Shaping a minibinder against an mRNA interferase

The starting design is a helical minibinder of 88 residues, with no confidently predicted way of sitting on its target, an mRNA interferase from Phreatobacter. All structures and binding outcomes here come from computation, and none is a measurement.

Target: MTADDGRPLIHAGDVYWVDFDPMKGSEQAGARPALVISDVAYNRRSDLVIVCPITRNTRPWPTKIVMVDEPDIEGAVLVDQVRSLHRASRGFRFAGRVSPELLSAVRAKLFEIIGPGSKGAE

Starting design: MSLKELAKEFEEDIFDSDDRGEEFFSVVLDLRDDSTPEEEKRLYPLLKIASIATVLSGARKQGASPEREKEILSELRSAFAEAEKALQ

Computed backbone of the complex, before any changes:
Amino acid sequence: MTADDGRPLIHAGDVYWVDFDPMKGSEQAGARPALVISDVAYNRRSDLVIVCPITRNTRPWPTKIVMVDEPDIEGAVLVDQVRSLHRASRGFRFAGRVSPELLSAVRAKLFEIIGPGSKGAE
Amino acid sequence: MSLKELAKEFEEDIFDSDDRGEEFFSVVLDLRDDSTPEEEKRLYPLLKIASIATVLSGARKQGASPEREKEILSELRSAFAEAEKALQ
């Protein structure tokens, strides 16, 4: 399937290598995997996608979701580090896709963080 | 370089450079990749700084009022002060 501009369509649950450092080094060392959490309807119409970065540090933390039983993609999703990124043809390199269960868990955690805010309302 | 020294280095120009804010975010995430639980806890003041720097960049791109920008800059200065206190 393709987006309106003919490029591959980006789906929620896709993982891409993304370079978050605008002054990138001479190598690909700055790139890290990031999970797309924005829905395909948004991604189709927008130059933007909404992502959470993935860290290799899988030690438990309240706003991490550790990837378990996810083939070819290891690490933990940093749910509170959400970013809106432009789709750059040269910047996005497909890395894989997570299970619907993991995507749902990430989205649920994000809702917990931002509202109706039972923890953050204190 | 210690976390305190890292914060001081970026404090010199992060207020005037959106690129430095994004670089700071990337550096702190990289440090988080290899941190112990104790080190990860110490990184949270720096993640707060990175988050406010992101808000500042967004506000500038949207043409926010000078008053709005001044408020965000004040929050960023406070976050650096909190980090210095926390990282002693």

Each trial alters the current lead, the best design so far, and is compared with it. Replacements are always in the binder. Both chains have an R32, so its owner is always stated.

Should E23->Q and S35->R be adopted, the target is predicted to be held more weakly. They remove a negative charge from the second helix and add a positive one to the following loop. With no reliable pose before or after, contacts offer no explanation.

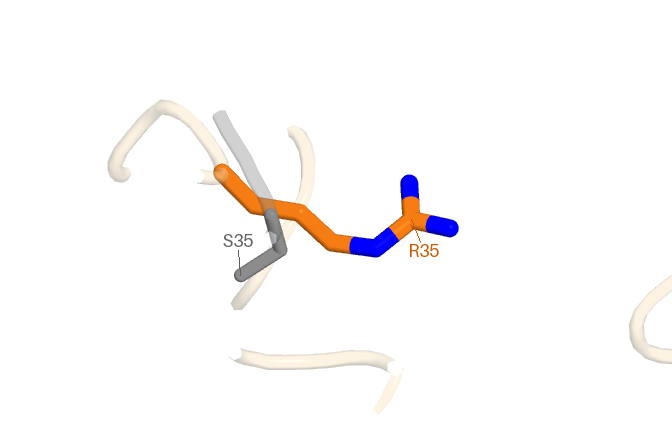
S35->R with the old binder laid onto the new pose and no target residue near enough to draw; in close-ups, old side chains are gray, new ones orange and target residues blue. Dashes in these pictures mark polar contacts in a single prediction; some don't hold up in repeat predictions, and the text doesn't count them.

Consider F25->Y with D33->N, a pair that tends to worsen predicted binding. The second helix gains a hydroxyl and loses an acid, and the binder's placement remains uncertain.

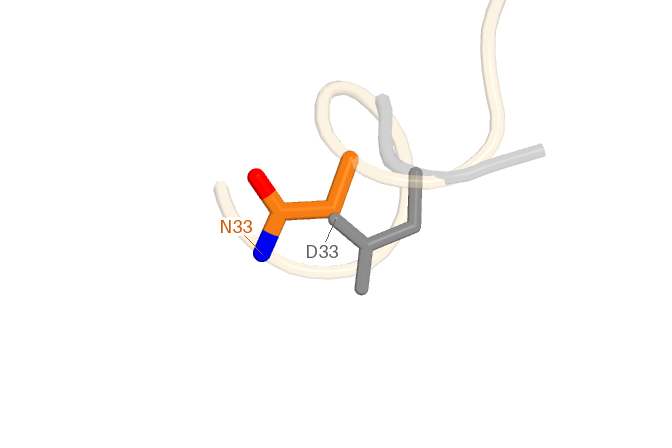
D33->N, old binder laid onto the new pose, with no target residue in range.

Variant S35->V, E40->Q behaves in the model as a compromised binder. A branched hydrophobic residue in the loop and a neutral amide in the third helix yield no dependable pose.

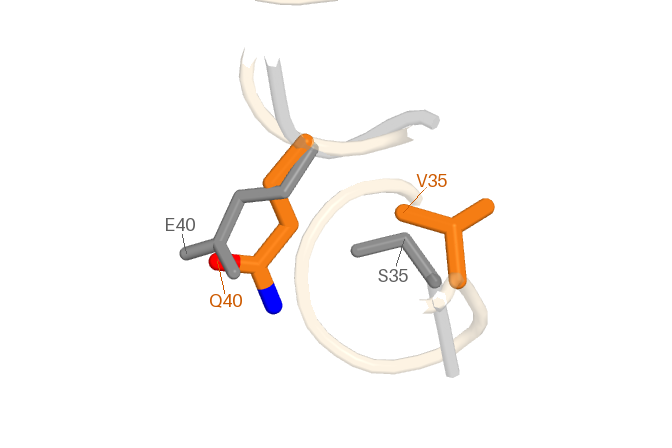
E40->Q and S35->V, old binder laid onto the new pose, with no target residue in range.

With L29->G and D33->E, the target is expected to be held less tightly. Glycine strips a side chain from the second helix and generally destabilizes helices, though without a trustworthy pose neither replacement can be blamed.

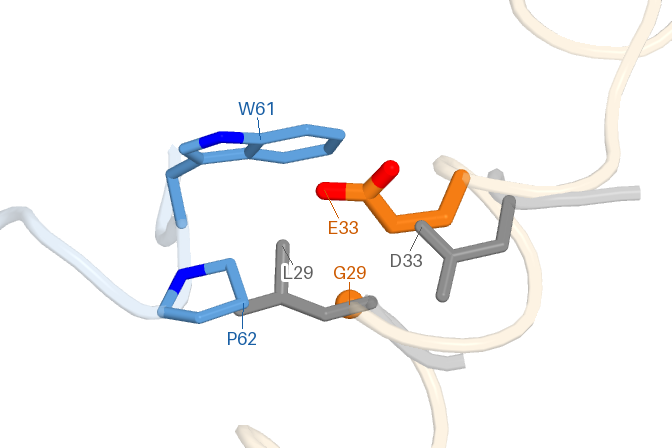
D33->E and L29->G near target W61 and P62, old binder laid onto the new pose.

Take E23->V with F25->M, which tends to weaken computed binding. The second helix trades an acid and an aromatic ring for aliphatic side chains and still finds no definite site. The starting design remains the lead.

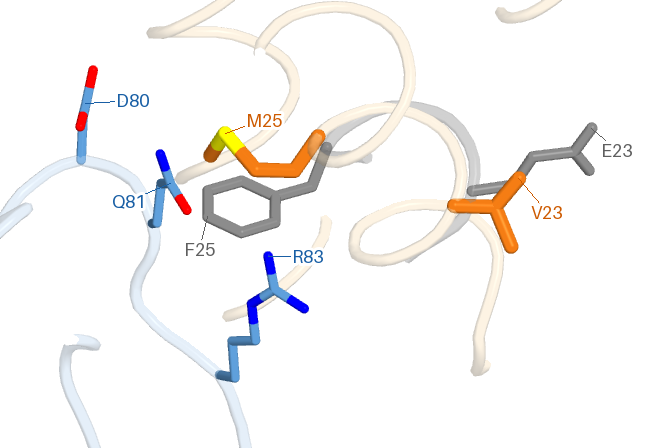
F25->M and E23->V near target D80, Q81 and R83, old binder laid onto the new pose.

Variant P37->E behaves as a greatly improved binder in the prediction. A confident pose appears, with E37, early in the third helix, lying against target R59. The contact is packing rather than a salt bridge. Glutamate may suit this positively charged neighborhood, and removing proline may let the adjacent loop settle. This variant becomes the current lead.

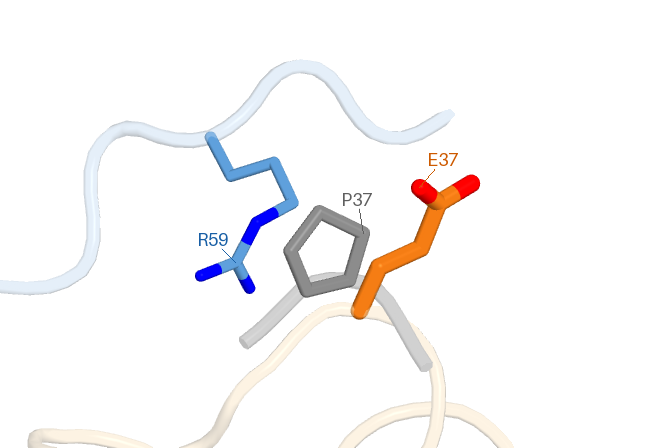
P37->E beside target R59.

Should S35->A and L47->F be adopted, the target is predicted to be held far more tightly. Alanine gives up serine's side-chain hydrogen bond to target N57 but keeps the backbone bonds to N57 and R59. In the third helix, phenylalanine rests on target Q81 as leucine did, offering a broader face. Elsewhere, binder L29 gains packing on target F20, binder D33 a salt bridge to target R56, and binder Y44 a hydrogen bond to target T63. The whole interface seems to seat better, though the credit cannot be divided. Both replacements are carried forward.

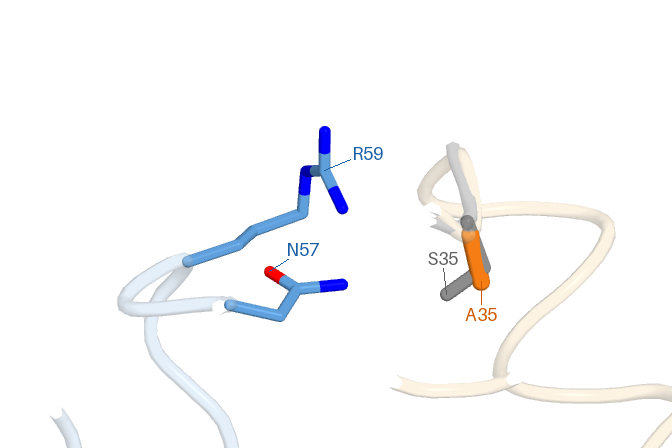
S35->A beside target N57 and R59.

Consider T36->Q, which sharply worsens predicted binding. Either side chain only grazes target R59, but the neighbors A35 and E37 lose their hydrogen bond and packing, respectively, with that arginine. Threonine probably shapes the loop, perhaps by capping the third helix.

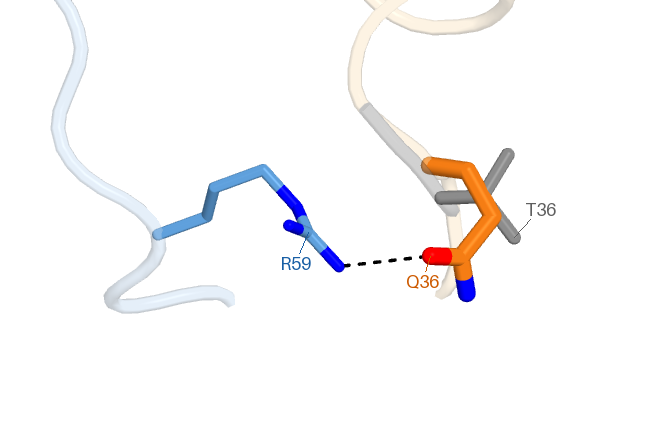
T36->Q beside target R59.

Variant R32->L behaves as a poorer binder in the model. Binder R32, in the second helix, packs on target L78 and bonds through its backbone to N57, but lies near the like charge of K64. Leucine keeps both contacts, removes the repulsion and adds packing on T55, while binder E40 gains a bond to N57. However, binder A35 loses its bond to N57, and binder Y44 its bonds to target T63 and D80. The local benefit appears to cost more elsewhere.

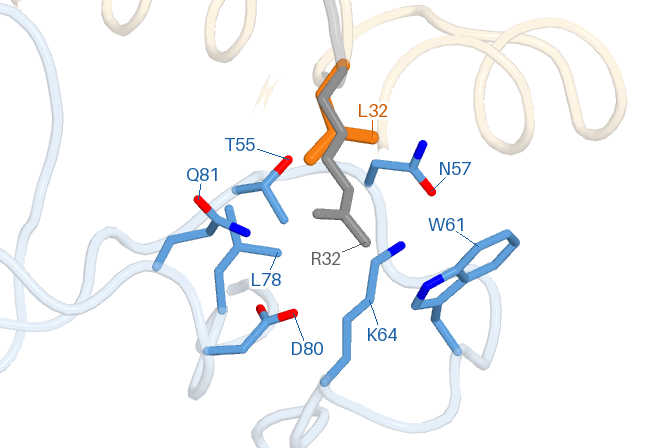
Binder R32->L among target T55, N57, K64 and L78.

If D33->S is adopted, the predicted hold on the target is far weaker. Late in the second helix, D33 forms salt bridges with target R32 and R56 and a hydrogen bond with T55. Serine is shorter and uncharged, and the confident pose disappears, suggesting that this acid anchors the binder.

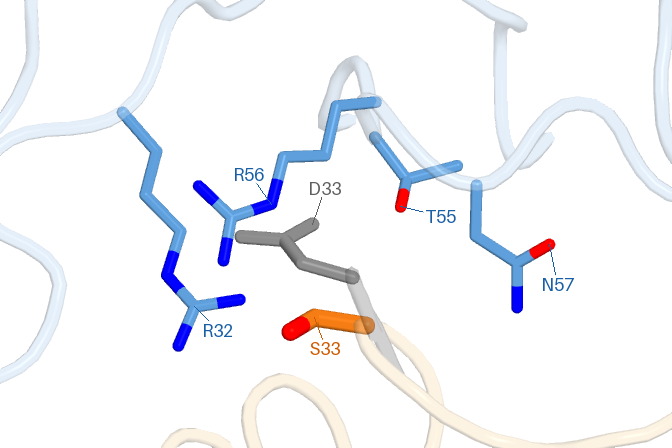
D33->S near target R32, T55, R56 and N57.

Take D33->W with E40->H, which severely worsens computed binding. Besides the D33 network, this removes an acid that pairs with target R59 and K64 and packs on W61. Neither ring supplies a negative charge, a likely reason that no reliable pose survives.

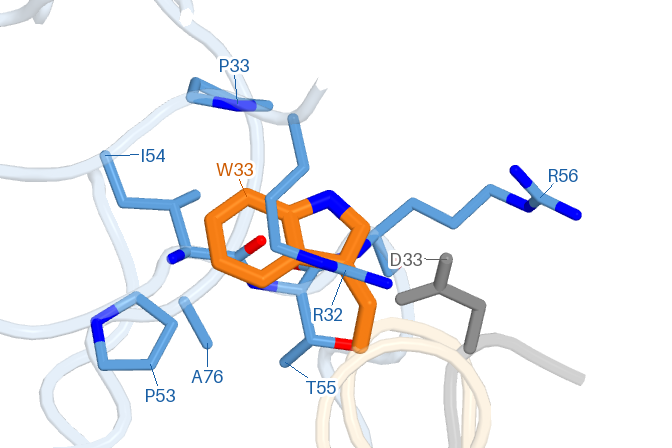
D33->W near target R32, T55 and R56, the variant laid onto the earlier design's pose.

Variant E22->D, L29->F is modelled as a badly compromised binder. The shorter acid keeps its salt bridge to target R90 and adds one to R83, but leaves P22. Phenylalanine reaches target I54, T55 and L78 while giving up leucine's packing on F20 and backbone bond to target R32. Binder S26 also leaves F20, and binder D33 loses its salt bridge to target R32. The larger ring may shift the second helix, although its effect is not isolated.

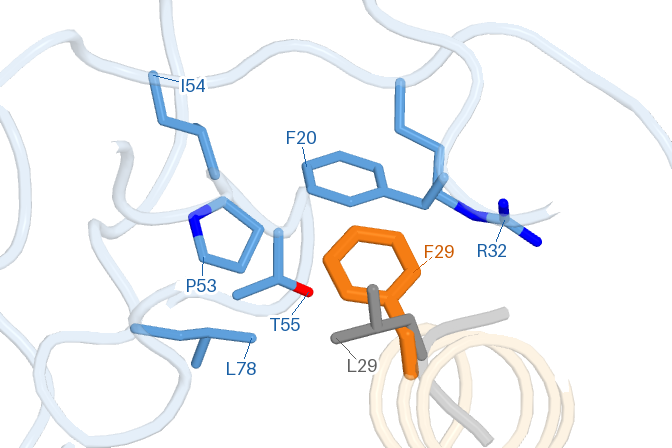
L29->F among target F20, R32, P53, I54, T55 and L78.

Should binder R32->K be adopted, the target is expected to be held much more weakly. Lysine retains the charge and the same contacts, so the site itself does not explain the drop. Binder Y44 loses interactions with target W61, T63 and D80, hinting that arginine supports the surrounding arrangement.

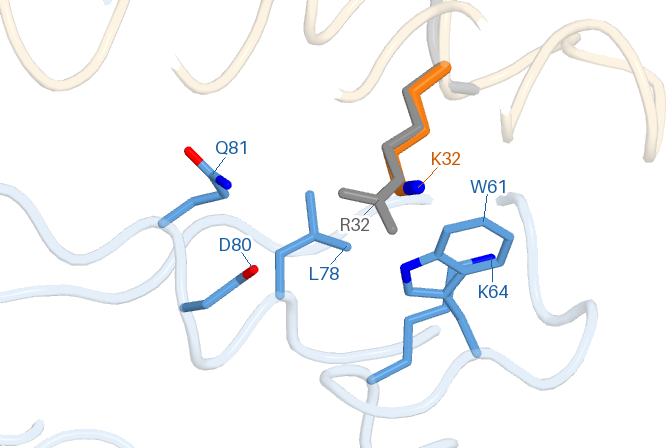
Binder R32->K among target W61, K64, L78, D80 and Q81.

Consider R42->K with Y44->H, a pair that tends to improve predicted binding. Both lie in the third helix, where position 42 has no lasting target contact before or after. Y44 hydrogen bonds to target W61, T63 and D80, whereas histidine makes no persistent contact. The contacts do not account for the gain, but they show that the tyrosine's bonds are dispensable here. Both replacements join the current lead.

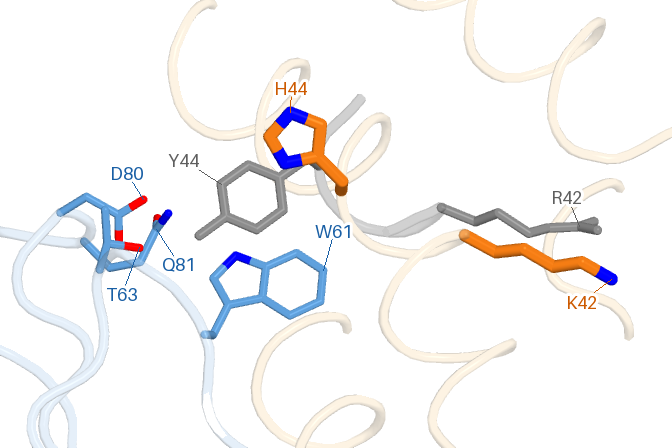
Y44->H and R42->K, with target W61, T63, D80 and Q81.

Variant D33->E, E37->P behaves in the model as a severely compromised binder. The longer acid keeps aspartate's contacts and adds a salt bridge and a backbone-directed hydrogen bond to target R56. Proline still packs on target R59, while binder L29 loses its backbone bond to target R32. Restoring proline plausibly undoes the earlier gain, but the longer acid may also contribute. Added contacts do not guarantee a better design.

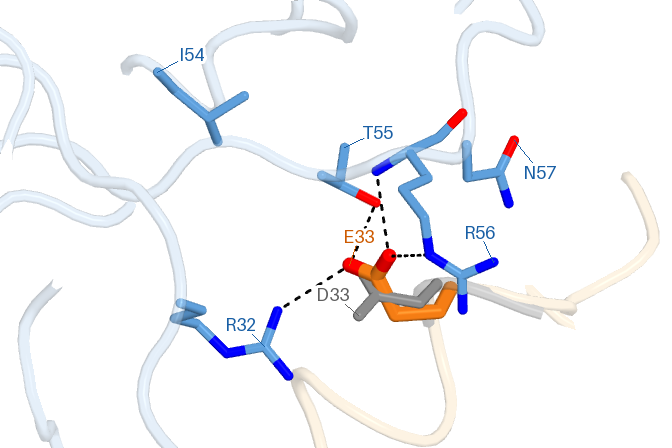
D33->E among target R32, I54, T55, R56 and N57.

With binder R32->A and F47->Y, the target is predicted to be held far less tightly. Alanine keeps the backbone bond to target N57 and avoids the repulsion from K64, but no longer covers L78. Tyrosine still packs on target Q81, and binder D19 slips off target P22. Lost bulk at position 32 is a plausible cause, though the added hydroxyl may matter too.

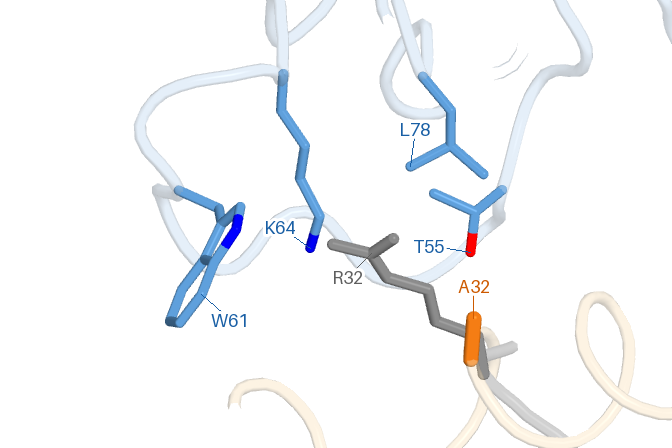
Binder R32->A near target T55, W61, K64 and L78.

Consider D19->G with E40->G, which greatly weakens computed binding. D19, in the second helix, rests on target P22 and M23, while E40 engages R59, K64 and W61. With glycines the pose becomes uncertain, perhaps through both lost side chains and looser helices.

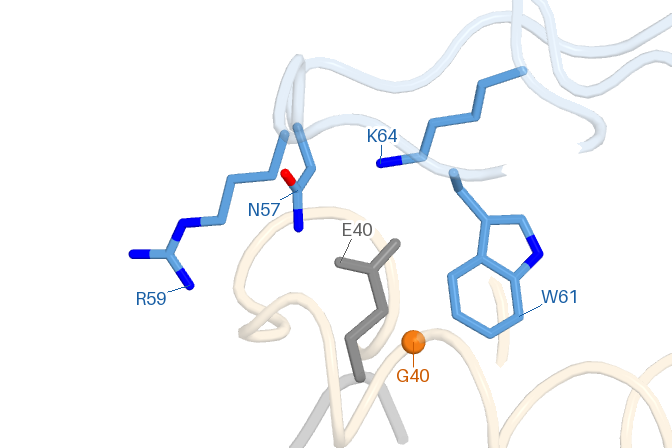
E40->G near target N57, R59, W61 and K64.

Variant R32->L, now made on the updated lead, behaves as a weaker binder in the prediction. Leucine again packs on target T55 and L78, and binder D33, E40 and H44 gain hydrogen bonds, but binder A35 again loses its backbone bond to target N57. The recurrence suggests that leucine disturbs the seating of the loop.

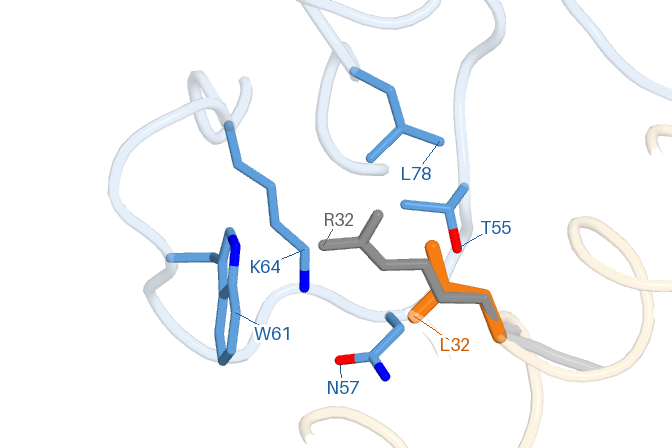
Binder R32->L with target T55, N57, W61, K64 and L78.

Should L29->Q be adopted, the target is predicted to be held far more weakly. Leucine nestles against target F20, R32 and P53. Glutamine is similar in size but polar, and the confident pose is lost, presumably because this patch needs a nonpolar partner.

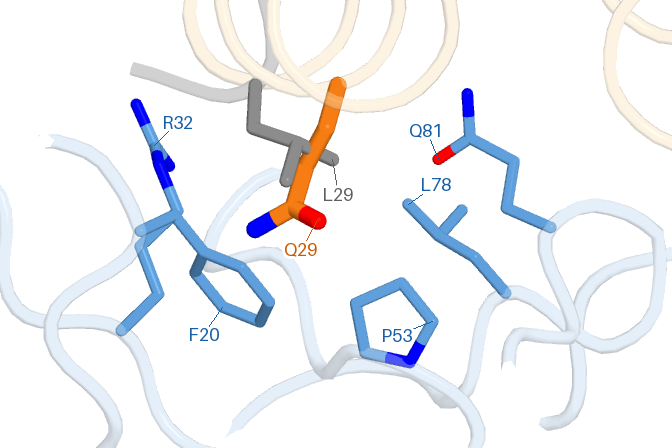
L29->Q near target F20, R32, P53, L78 and Q81.

The best design overall carries S35->A, P37->E, R42->K, Y44->H and L47->F. Its modelled interface is confident, and it is predicted to bind far better than the start.

Final design: MSLKELAKEFEEDIFDSDDRGEEFFSVVLDLRDDATEEEEKKLHPLFKIASIATVLSGARKQGASPEREKEILSELRSAFAEAEKALQ

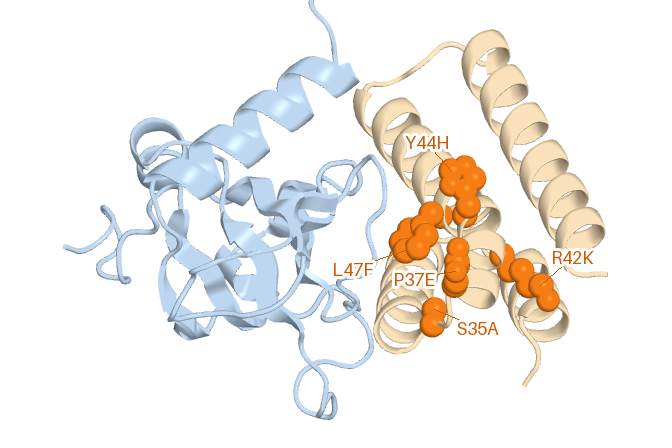
The final complex, target pale blue and binder pale orange, with side chains that differ from the start as orange spheres.

The predictions favor a binder that meets this target's basic residues with acids: D30 and D33 at target R32, D34 at R56, E22 at R90, and E40 at R59 and K64. Of these, only D33 is shown to matter by a lone replacement. Target F20 takes hydrophobic packing from binder F25 and a compact leucine at 29, while F47 covers target Q81.

They also favor arginine at binder position 32 despite the nearby like charge, and the run of A35, T36 and E37, which presents backbone to target N57 and R59. Positions 42 and 44 need no steady contact. The changes to avoid are a polar residue at 29, loss of the acid at 33, glutamine at 36, proline at 37, and additions that gain local contacts while unseating their neighbors.